# Shaping an antibody to a helical face of an LprI domain

The surface this antibody covers is mostly helical, with charged side chains set among greasy ones and the tail of the chain at one edge. It belongs to a lysozyme inhibitor LprI N-terminal domain-containing protein from Enhygromyxa salina. Every structure and every shift in binding described here is a computer's prediction rather than an experimental observation.

The target sequence: MTNRVSLSLALLLTTLTLTACGPSADDEAKMKEKMALETARAELMLNAPDCESLEVSLTEFKATNADKLASLDTWWVALGDGAKDKLIEANKAEWDRQSGAMIKASACSEALKAGL

The starting antibody, as heavy and light variable domains: VH: EVKLHQSGAELVNPGASVKISCKAPGYGFSHNFIEWVKQRPGHGLEWIGEIRLSSGKANYNEKFKDKATFTADTSSNTAYMQLSSLTSDDSAVYYCAKSAFAYWGQGTTVTVSS VL: DIELTQSPSSMYASLGERVTITCKASQDVNDLLNWFQQKPGKSPKTLIYHADILGDGVPSRFSGSGSGQDYSLIISSLEFEDMGIYYCLQHLSLPNTFGGGTKLELK

Predicted structure:
């Protein structure tokens, strides 16, 4: 009597993806750091007196924060949708404020306009 | 240029349902919501609610929670609003908006016949 | 819910006149207040984002000011194309809410 191994059922189960229910304490700490950097960048965009000043300030911001920005982007891209949703909802007002800064800065840069 | 494209005008019978689409440009929705707004003829603007397309998370104005249902198709960057149990009070132009109301769709007129 | 009270509800003004429209919130909205223009038969167009940020392609005669609970939209010199209805919106706290509108007509 040949007994078939349930490999087909195991294969079906391996296609299920589970989204984490909520962010960990480490995720919340990284989100706080991400929002602080993005708020600082938004302030540069809102306070720039002209497009030349803005370009200089943004270039300096990127150079100064290059390693942190890269590390946080890698973390953000890898974060599960459930945790991402909760972190976004908790920071809605600041996201909306950053959208305003991006809209203002987009008058100076086609690259920023494309990201809206 | 950010452009939202809505589905065409609808003429429907009382008691029926209608489903309105709102297509956002290019790249998928990220952390931003699609907002839904109602405007009856000669009236102001009312917020119906919002949906985040990446997760399907919706927030409804309590006034509309039994009237409107939001869904999304992430692969086509399209948000949907279904209006149910239509009455003459539902005759209006319906707008979608994005990026904290910075950009608006062209509107979809819904007319509920007698 | 945060209530927005616009003043005036309607007004007449002449070409070249300075026009001020106000929006008072029932509580602090932390500058998360937009202004829209709606011309007859058209969708709303964002004029001002985040209390004082001019929208893309919006003429410089439009400006926004204010903070906390008190906000203003200013048209420095009224033009014919500025006829329409103006709305404010707060988007700090759900439900998002609109002002009742201000209808601007030429004298």
């Amino acid at each position: 009597m040949t007994n078939r191994v349930s490999l087909s059922l195991a294969l079906l189960l391996t296609t299920l993806t589970l989204t984490a229910c909520g962010p960990s304490a480490d995720d919340e700490a990284k989100m706080k750091e991400k929002m602080a950097l993005e708020t600082a960048r938004a302030e540069l965009m809102l306070n720039a007196p002209d497009c030349e000043s803005l370009e200089v300030s943004l270039t300096e911001f990127k150079a100064t924060n290059a390693d942190k920005l890269a590390s946080l982007d890698t973390w953000w891209v890898a974060l599960g949708d459930g945790a991402k949703d909760k972190l976004i909802e908790a920071n809605k007002a600041e996201w909306d404020r950053q959208s305003g800064a991006m809209i203002k800065a987009s008058a100076c840069s086609e690259a920023l306009k494309a990201g809206l | 240029e950010v452009k939202l494209h809505q589905s065409g005008a609808e003429l429907v019978n009382p008691g029926a349902s209608v489903k309105i689409s709102c297509k956002a440009p290019g790249y998928g929705f990220s952390h931003n919501f699609i907002e839904w707004v109602k405007q009856r003829p000669g009236h102001g603007l009312e917020w119906i609610g919002e949906i985040r397309l990446s997760s399907g998370k919706a927030n409804y104005n309590e006034k509309f929670k039994d009237k409107a249902t939001f869904t999304a198709d992430t692969s086509s960057n399209t948000a949907y609003m279904q209006l149910s149990s239509l009455t003459s009070d539902d005759s209006a132009v319906y707008y979608c908006a994005k990026s904290a109301f910075a950009y608006w769709g062209q509107g979809t007129t819904v007319t509920v016949s007698s | 819910d945060i209530e927005l009270t616009q003043s005036p509800s309607s007004m007449y003004a002449s070409l070249g006149e300075r026009v001020t429209i106000t929006c008072k919130a029932s509580q602090d909205v932390n500058d998360l207040l937009n202004w829209f223009q709606q011309k007859p038969g058209k969708s709303p167009k964002t004029l001002i984002y985040h209390a004082d940020i001019l929208g893309d392609g919006v003429p410089s005669r439009f400006s926004g000011s204010g903070s906390g609970q008190d906000y203003s939209l200013i048209i420095s010199s009224l033009e014919f194309e500025d006829m329409g209805i103006y709305y404010c919106l707060q988007h700090l706290s759900l439900p998002n809410t609109f002002g009742g509108g201000t209808k601007l007509e030429l004298k």

Numbering runs sequentially along each chain. Antibody residues are marked heavy or light, and all others belong to the target.

At the start, heavy Arg52 and Ser55 engage the target's Asp85, while heavy His31 rests against Ile88 and Trp95. Light His91 hydrogen-bonds to Asp96, light Tyr49 lies across Ser99, Gly100 and Ile103, and heavy Tyr103 meets the terminal Leu116. Each step is compared with the best design so far.

## The Asp85 patch and the Leu116 tail

What happens with heavy R52Y and light N30I + I53V + L92G, spread over four loops? The result is a large predicted loss. Heavy Arg52, in CDR-H2, had formed a salt bridge with Asp85 and leaned on Ile88, and a neutral tyrosine cannot supply that charge pairing. Light Ile53 had covered Leu46 and Gly100, while light Asn30 and Leu92 only grazed the target. The variant has no reliable placement, so its contacts are unknown and no single change can be blamed.

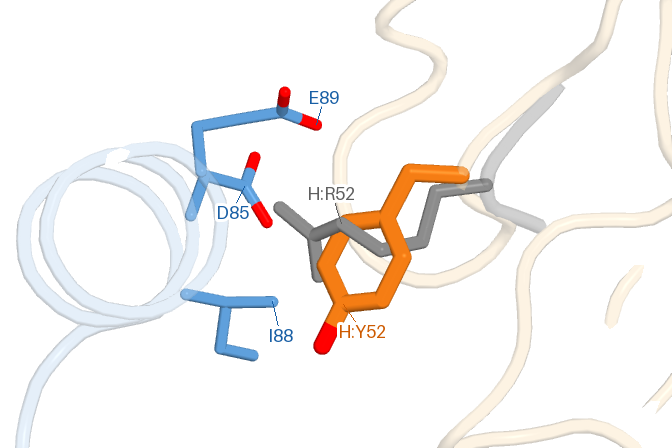
Heavy R52Y, overlaid on the earlier pose near Asp85, Ile88 and Glu89, with the old side chain gray, the new one orange and target residues blue. Each close-up shows one of several predicted models, with close polar atoms joined by dashes; only those that persist from model to model count as bonds in the text.

How does the antibody respond to heavy S54T + Y103V and light N30K + I53V? It is far inferior by the score, and the model cannot settle how it sits. The two valines shorten side chains that reached Leu116, Leu46 and Gly100, which may cost nonpolar contact. The lysine also brings positive charge toward Arg97, whereas heavy Ser54 had merely brushed Asp81.

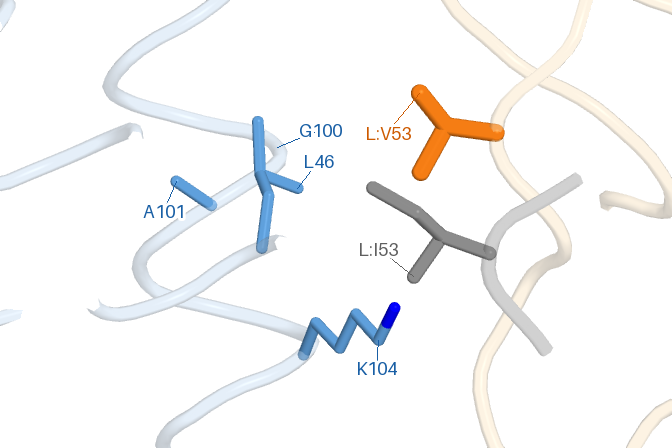
Light I53V beside the target's Leu46, Gly100, Ala101 and Lys104.

And heavy K98I alone, at the base of CDR-H3? The predicted effect is negative, though less severe. The lysine had made only faint contact with Leu116, yet without it the placement becomes uncertain. Perhaps its long, charged side chain suits the end of the target chain or supports its own loop, jobs a branched isoleucine would do poorly.

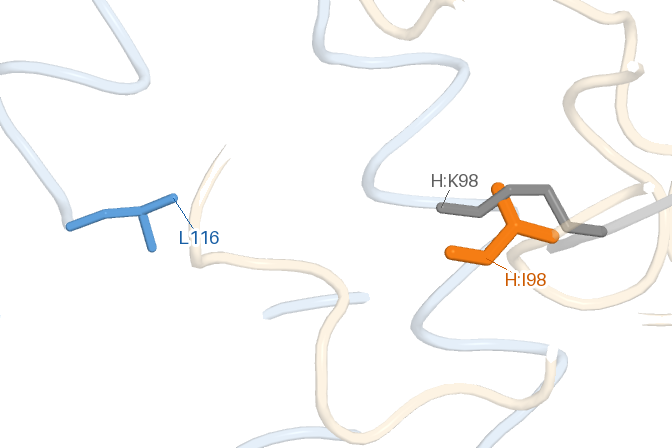
Heavy K98I next to the target's Leu116.

## The rim and the central helix

Where does heavy E50R with light L92I lead? It leads to a large predicted loss, with no dependable binding geometry. Heavy Glu50, in CDR-H2, had no lasting contact, and light Leu92, in CDR-L3, just skimmed Ala93. The old contacts do not explain this, although reversing a charge could disturb neighboring side chains.

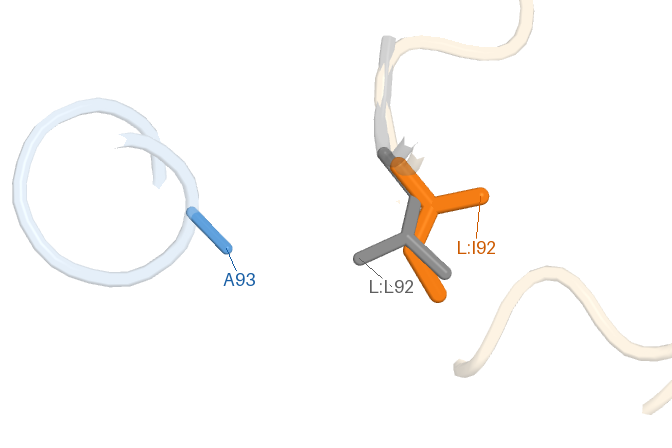
Light L92I, superimposed on the earlier pose beside Ala93.

What of heavy N32I + R52T + Y103R together with light D56E? The predicted effect is strongly negative, and again the pose is unresolved. Threonine cannot reproduce heavy Arg52's bridge to Asp85, and arginine puts a charge where heavy Tyr103 had met greasy Leu116. Either could matter. Heavy Asn32 had only grazed Ser99, and light Asp56 had no steady partner.

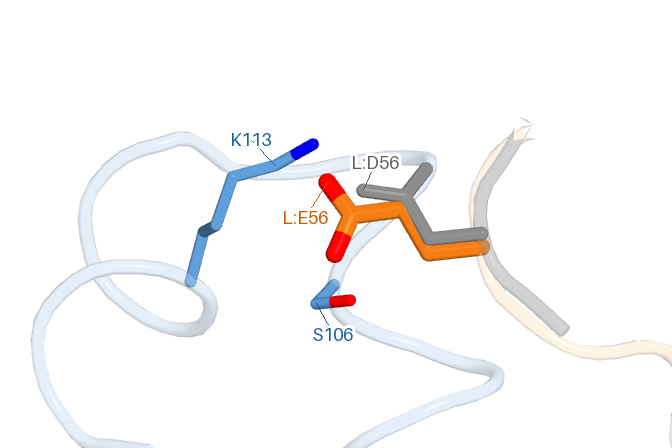
Light D56E, overlaid on the earlier pose with the target's Ser106 and Lys113.

Next comes heavy E50P + R52Y with light Y49F + I53Y: how does it compare? By the score it is much inferior. The Asp85 salt bridge is again impossible, and proline may strain the strand leading into CDR-H2. Phenylalanine lacks the hydroxyl with which light Tyr49, a framework residue, could hydrogen-bond to the Asp96 backbone, and light position 53 gains bulk near Gly100. With no trustworthy pose, these remain candidate explanations.

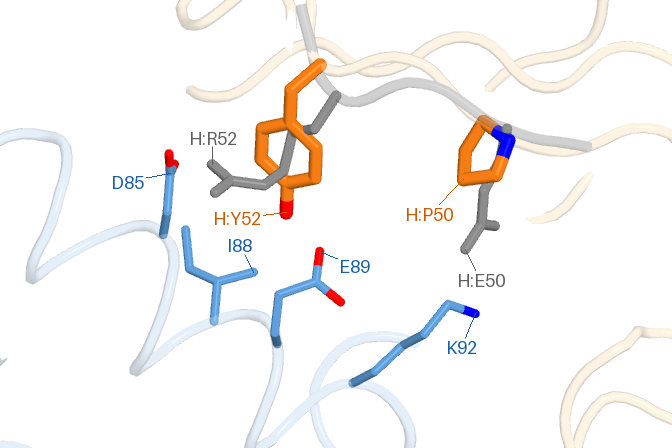
Heavy R52Y + E50P, placed on the earlier pose near Asp85, Ile88, Glu89 and Lys92.

Suppose only the light chain changes, with L32P + Y49E? A large predicted loss follows, and the model finds no convincing fit. Light Leu32, in CDR-L1, had rested on Ala93, and proline may reshape that loop. Glutamate replaces the ring covering Ser99, Gly100 and Ile103 with a negative charge close to Asp96, which looks a poor match.

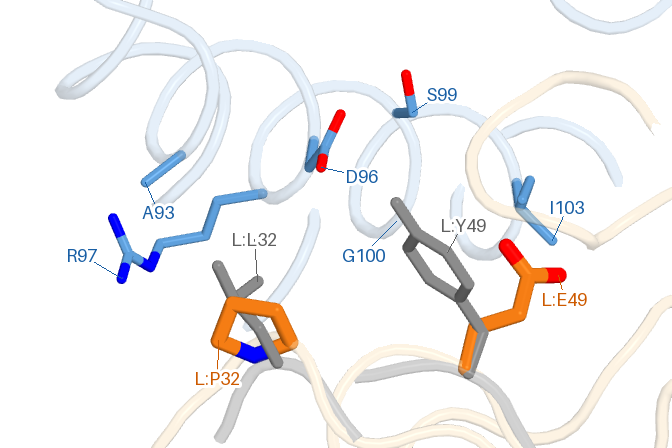
Light Y49E + L32P, overlaid on the earlier pose with Ala93, Asp96, Arg97, Ser99, Gly100 and Ile103.

How do heavy A102P and light N30Y fare as a pair? They are far inferior by the score, leaving the placement in doubt. Heavy Ala102 had sat against Ile103, and proline restricts the CDR-H3 backbone there. Tyrosine adds a large ring where light Asn30 scarcely reached Arg97. None of the changes up to this point is carried forward.

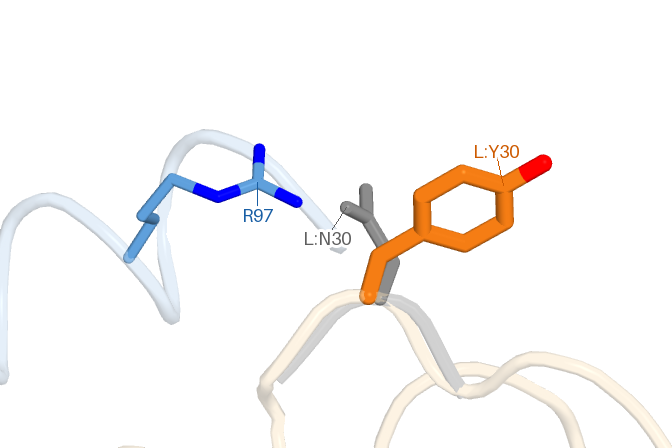
Light N30Y, superimposed on the earlier pose next to Arg97.

## The first and second heavy loops

What does one added hydroxyl do, in heavy F33Y? It brings a predicted gain, and this becomes the best design so far. The CDR-H1 phenylalanine had no steady contact, and the tyrosine only just reaches Asp85. More happens elsewhere: light His50 takes over the hydrogen bond to Asp96 from light His91, and the backbone of light Leu92 bonds to Lys92. The benefit may therefore come from a small resettling of the interface.

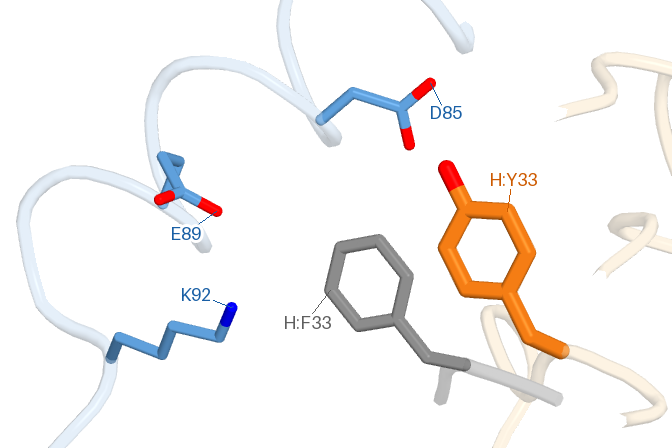
Heavy F33Y among the target's Asp85, Glu89 and Lys92.

With that tyrosine in place, what follows from heavy F29I and light L32A? The predicted effect is negative and large. Heavy Phe29 had lain against Ser99, Met102 and Leu116, but isoleucine keeps only a trace of the Leu116 contact. Light Leu32 had covered Lys92, Ala93 and Asp96, and alanine holds none of them. The newly gained hydrogen bonds vanish too. Despite some added contact with Asp85 and Asp96 from the heavy chain, the smaller side chains seem to leave too much uncovered.

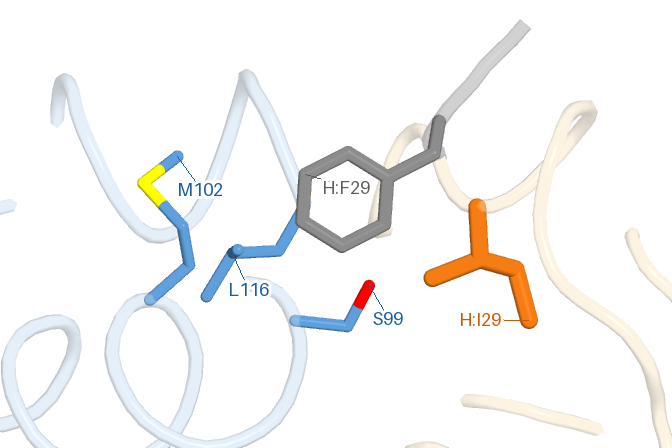
Heavy F29I near Ser99, Met102 and Leu116.

And heavy F29S + S54T + Y103W with light L92V? This too is a large predicted loss. Serine abandons heavy Phe29's patch, and light Val92 loses the backbone bond to Lys92. Tryptophan keeps the tyrosine's contacts with Ile103 and Leu116, while threonine just grazes Asp81. Heavy Ser55 regains its bond to Asp85, but light His50 loses its bond to Asp96. Both replacements of heavy Phe29 shed contact, suggesting that the ring matters, though neither is tested alone.

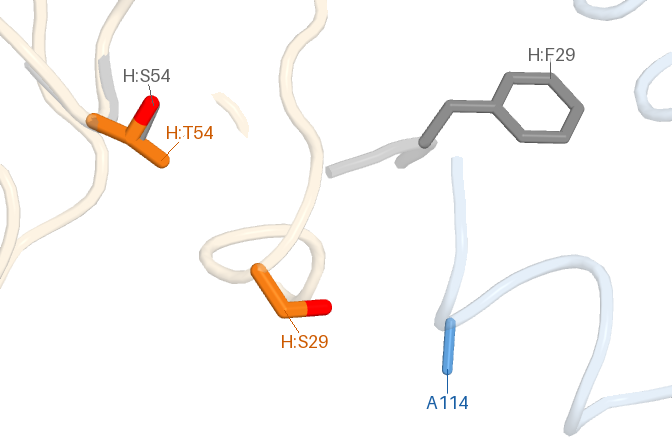
Heavy F29S + S54T, with the earlier binder laid onto the new pose and the target's Ala114 drawn.

What about heavy S54D by itself, at the tip of CDR-H2? It is far inferior by the score. The serine had no persistent contact, yet the aspartate variant cannot be placed reliably. Asp81 and Asp85 lie in this region, so repulsion between negative charges is a reasonable inference. A position can apparently be sensitive even when it holds nothing.

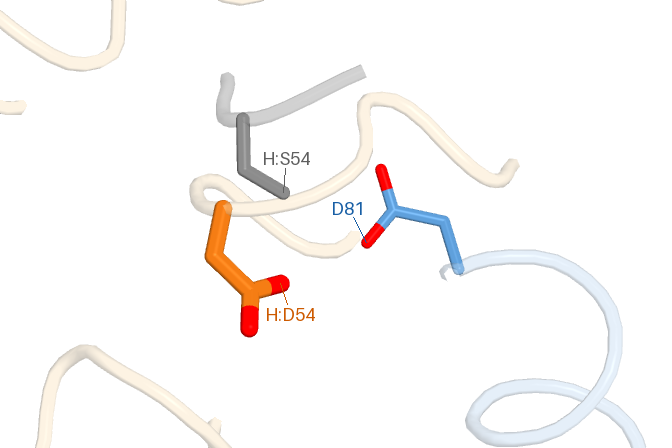
Heavy S54D beside the target's Asp81.

## Around Glu89, Lys92 and Ile103

How does heavy K57F + A100I turn out? The predicted effect is positive, and the pair joins the best design so far. In CDR-H2, a lysine that hardly reached Asp85 becomes a ring lying against Asp85 and Glu89. In CDR-H3, an alanine that skimmed Asp96 becomes an isoleucine spanning Asp96 and Ile103. The pose shifts: heavy Asn32 bonds to Ser99 and heavy Tyr33 to Glu89, while light Leu32 leaves Lys92 and Asp96. Filling space with larger nonpolar groups probably helps, but the credit belongs to the pair.

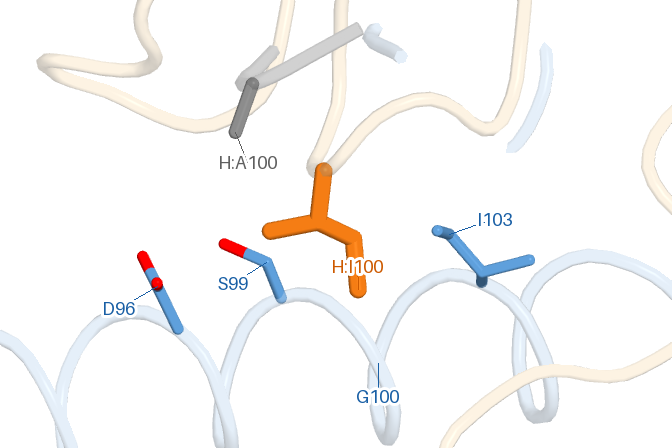
Heavy A100I with Asp96, Ser99, Gly100 and Ile103.

From there, what does heavy G28D + S30K + R52P + Y103S bring? It brings a large predicted loss and an unresolved pose. Heavy Arg52 had been bridging both Asp85 and Glu89 while touching Ile88, and proline offers neither its reach nor its charge. Serine removes the ring beside Leu116. Charges also enter CDR-H1, where heavy Gly28 had brushed Gly115 and Leu116 and heavy Ser30 had no steady partner.

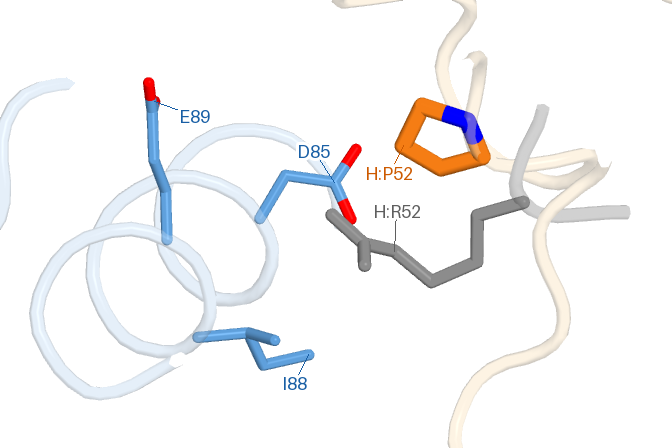
Heavy R52P near Asp85, Ile88 and Glu89.

What comes of heavy S30N + Y33F + A102V with light L94Y? The variant is superior by the score, and all four changes are kept. Heavy Val102 firms up the alanine's slight contact with Ile103, and heavy Asn30 just reaches Trp95. Light Tyr94 lies against Lys92 as the leucine did, while light Asn96 gains a hydrogen bond to that lysine. Heavy position 33 returns to phenylalanine, trading its contacts with Glu89 and Lys92 for Ile88, so the hydroxyl is dispensable in this setting. Salt bridges from heavy Glu50 to Lys92 and heavy Arg52 to Glu89 disappear, as does the heavy Asn32 bond to Ser99. A closer nonpolar fit may outweigh them.

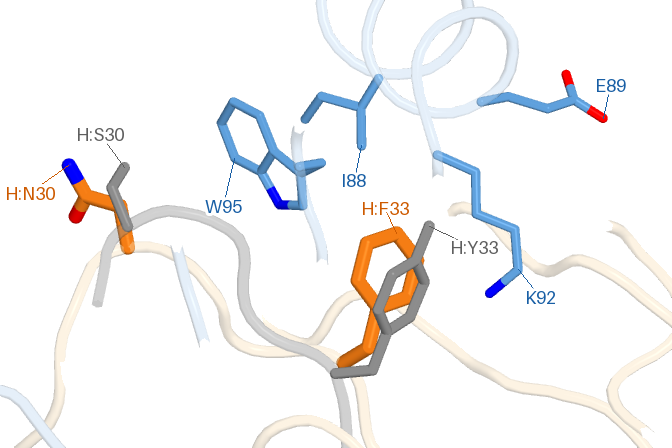
Heavy Y33F + S30N with Ile88, Glu89, Lys92 and Trp95.

And what does light S93A + Y94R do in CDR-L3? The predicted effect is about neutral, so neither change is kept. The arginine forms a salt bridge with Glu89 and still touches Lys92, but it sits near that lysine's like charge. Alanine drops the serine's faint Lys92 contact, and light Asn96 loses its bond there. Heavy Asn30 engages Trp95 more closely as heavy Phe33 leaves Ile88. These gains and losses appear to cancel.

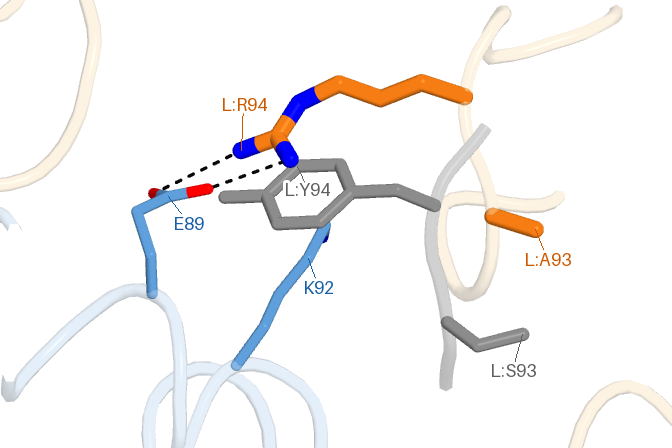
Light Y94R + S93A beside Glu89 and Lys92.

## The interface as a whole

The best design overall carries heavy S30N + K57F + A100I + A102V and light L94Y. It is far superior to the start by the score, and its interface is modelled with confidence.

Its sequence: VH: EVKLHQSGAELVNPGASVKISCKAPGYGFNHNFIEWVKQRPGHGLEWIGEIRLSSGFANYNEKFKDKATFTADTSSNTAYMQLSSLTSDDSAVYYCAKSIFVYWGQGTTVTVSS VL: DIELTQSPSSMYASLGERVTITCKASQDVNDLLNWFQQKPGKSPKTLIYHADILGDGVPSRFSGSGSGQDYSLIISSLEFEDMGIYYCLQHLSYPNTFGGGTKLELK

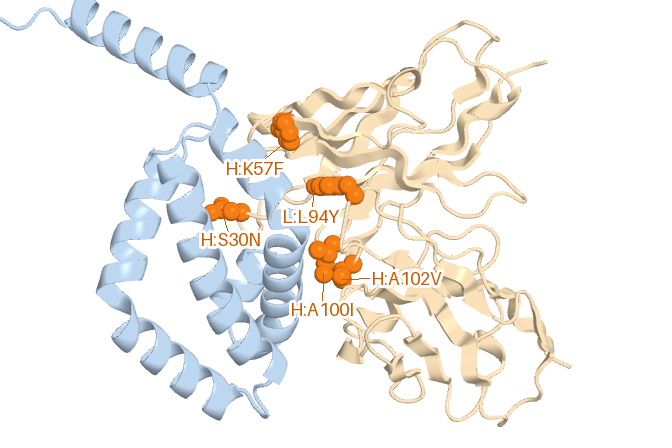
The final complex, with the target pale blue, the antibody pale orange and side chains that differ from the start as orange spheres.

So what does this target want? At the acidic end, the predictions favor heavy Arg52 and Ser55 pairing with Asp85, with aromatic rings at heavy 33 and 57 covering Ile88 and Glu89. Around Ile103 they favor branched nonpolar side chains at heavy 100 and 102, alongside light Tyr49. Heavy Phe29 covers Met102, and heavy Lys98 bonds to the Leu116 backbone. On the light side, Leu32 and His50 supply bulk against Ala93, Arg97 and Leu46. Light His91 bonds to Asp96, and light Tyr94 and Asn96 hold Lys92.

The clearest things to avoid, each tested alone, are aspartate at heavy 54 and isoleucine at heavy 98. Combined changes also argue, less directly, against replacing heavy Arg52, shrinking heavy Phe29 or light Leu32, and introducing prolines. Overall, the predictions favor keeping the polar anchors and filling the space around them with well-fitting nonpolar side chains.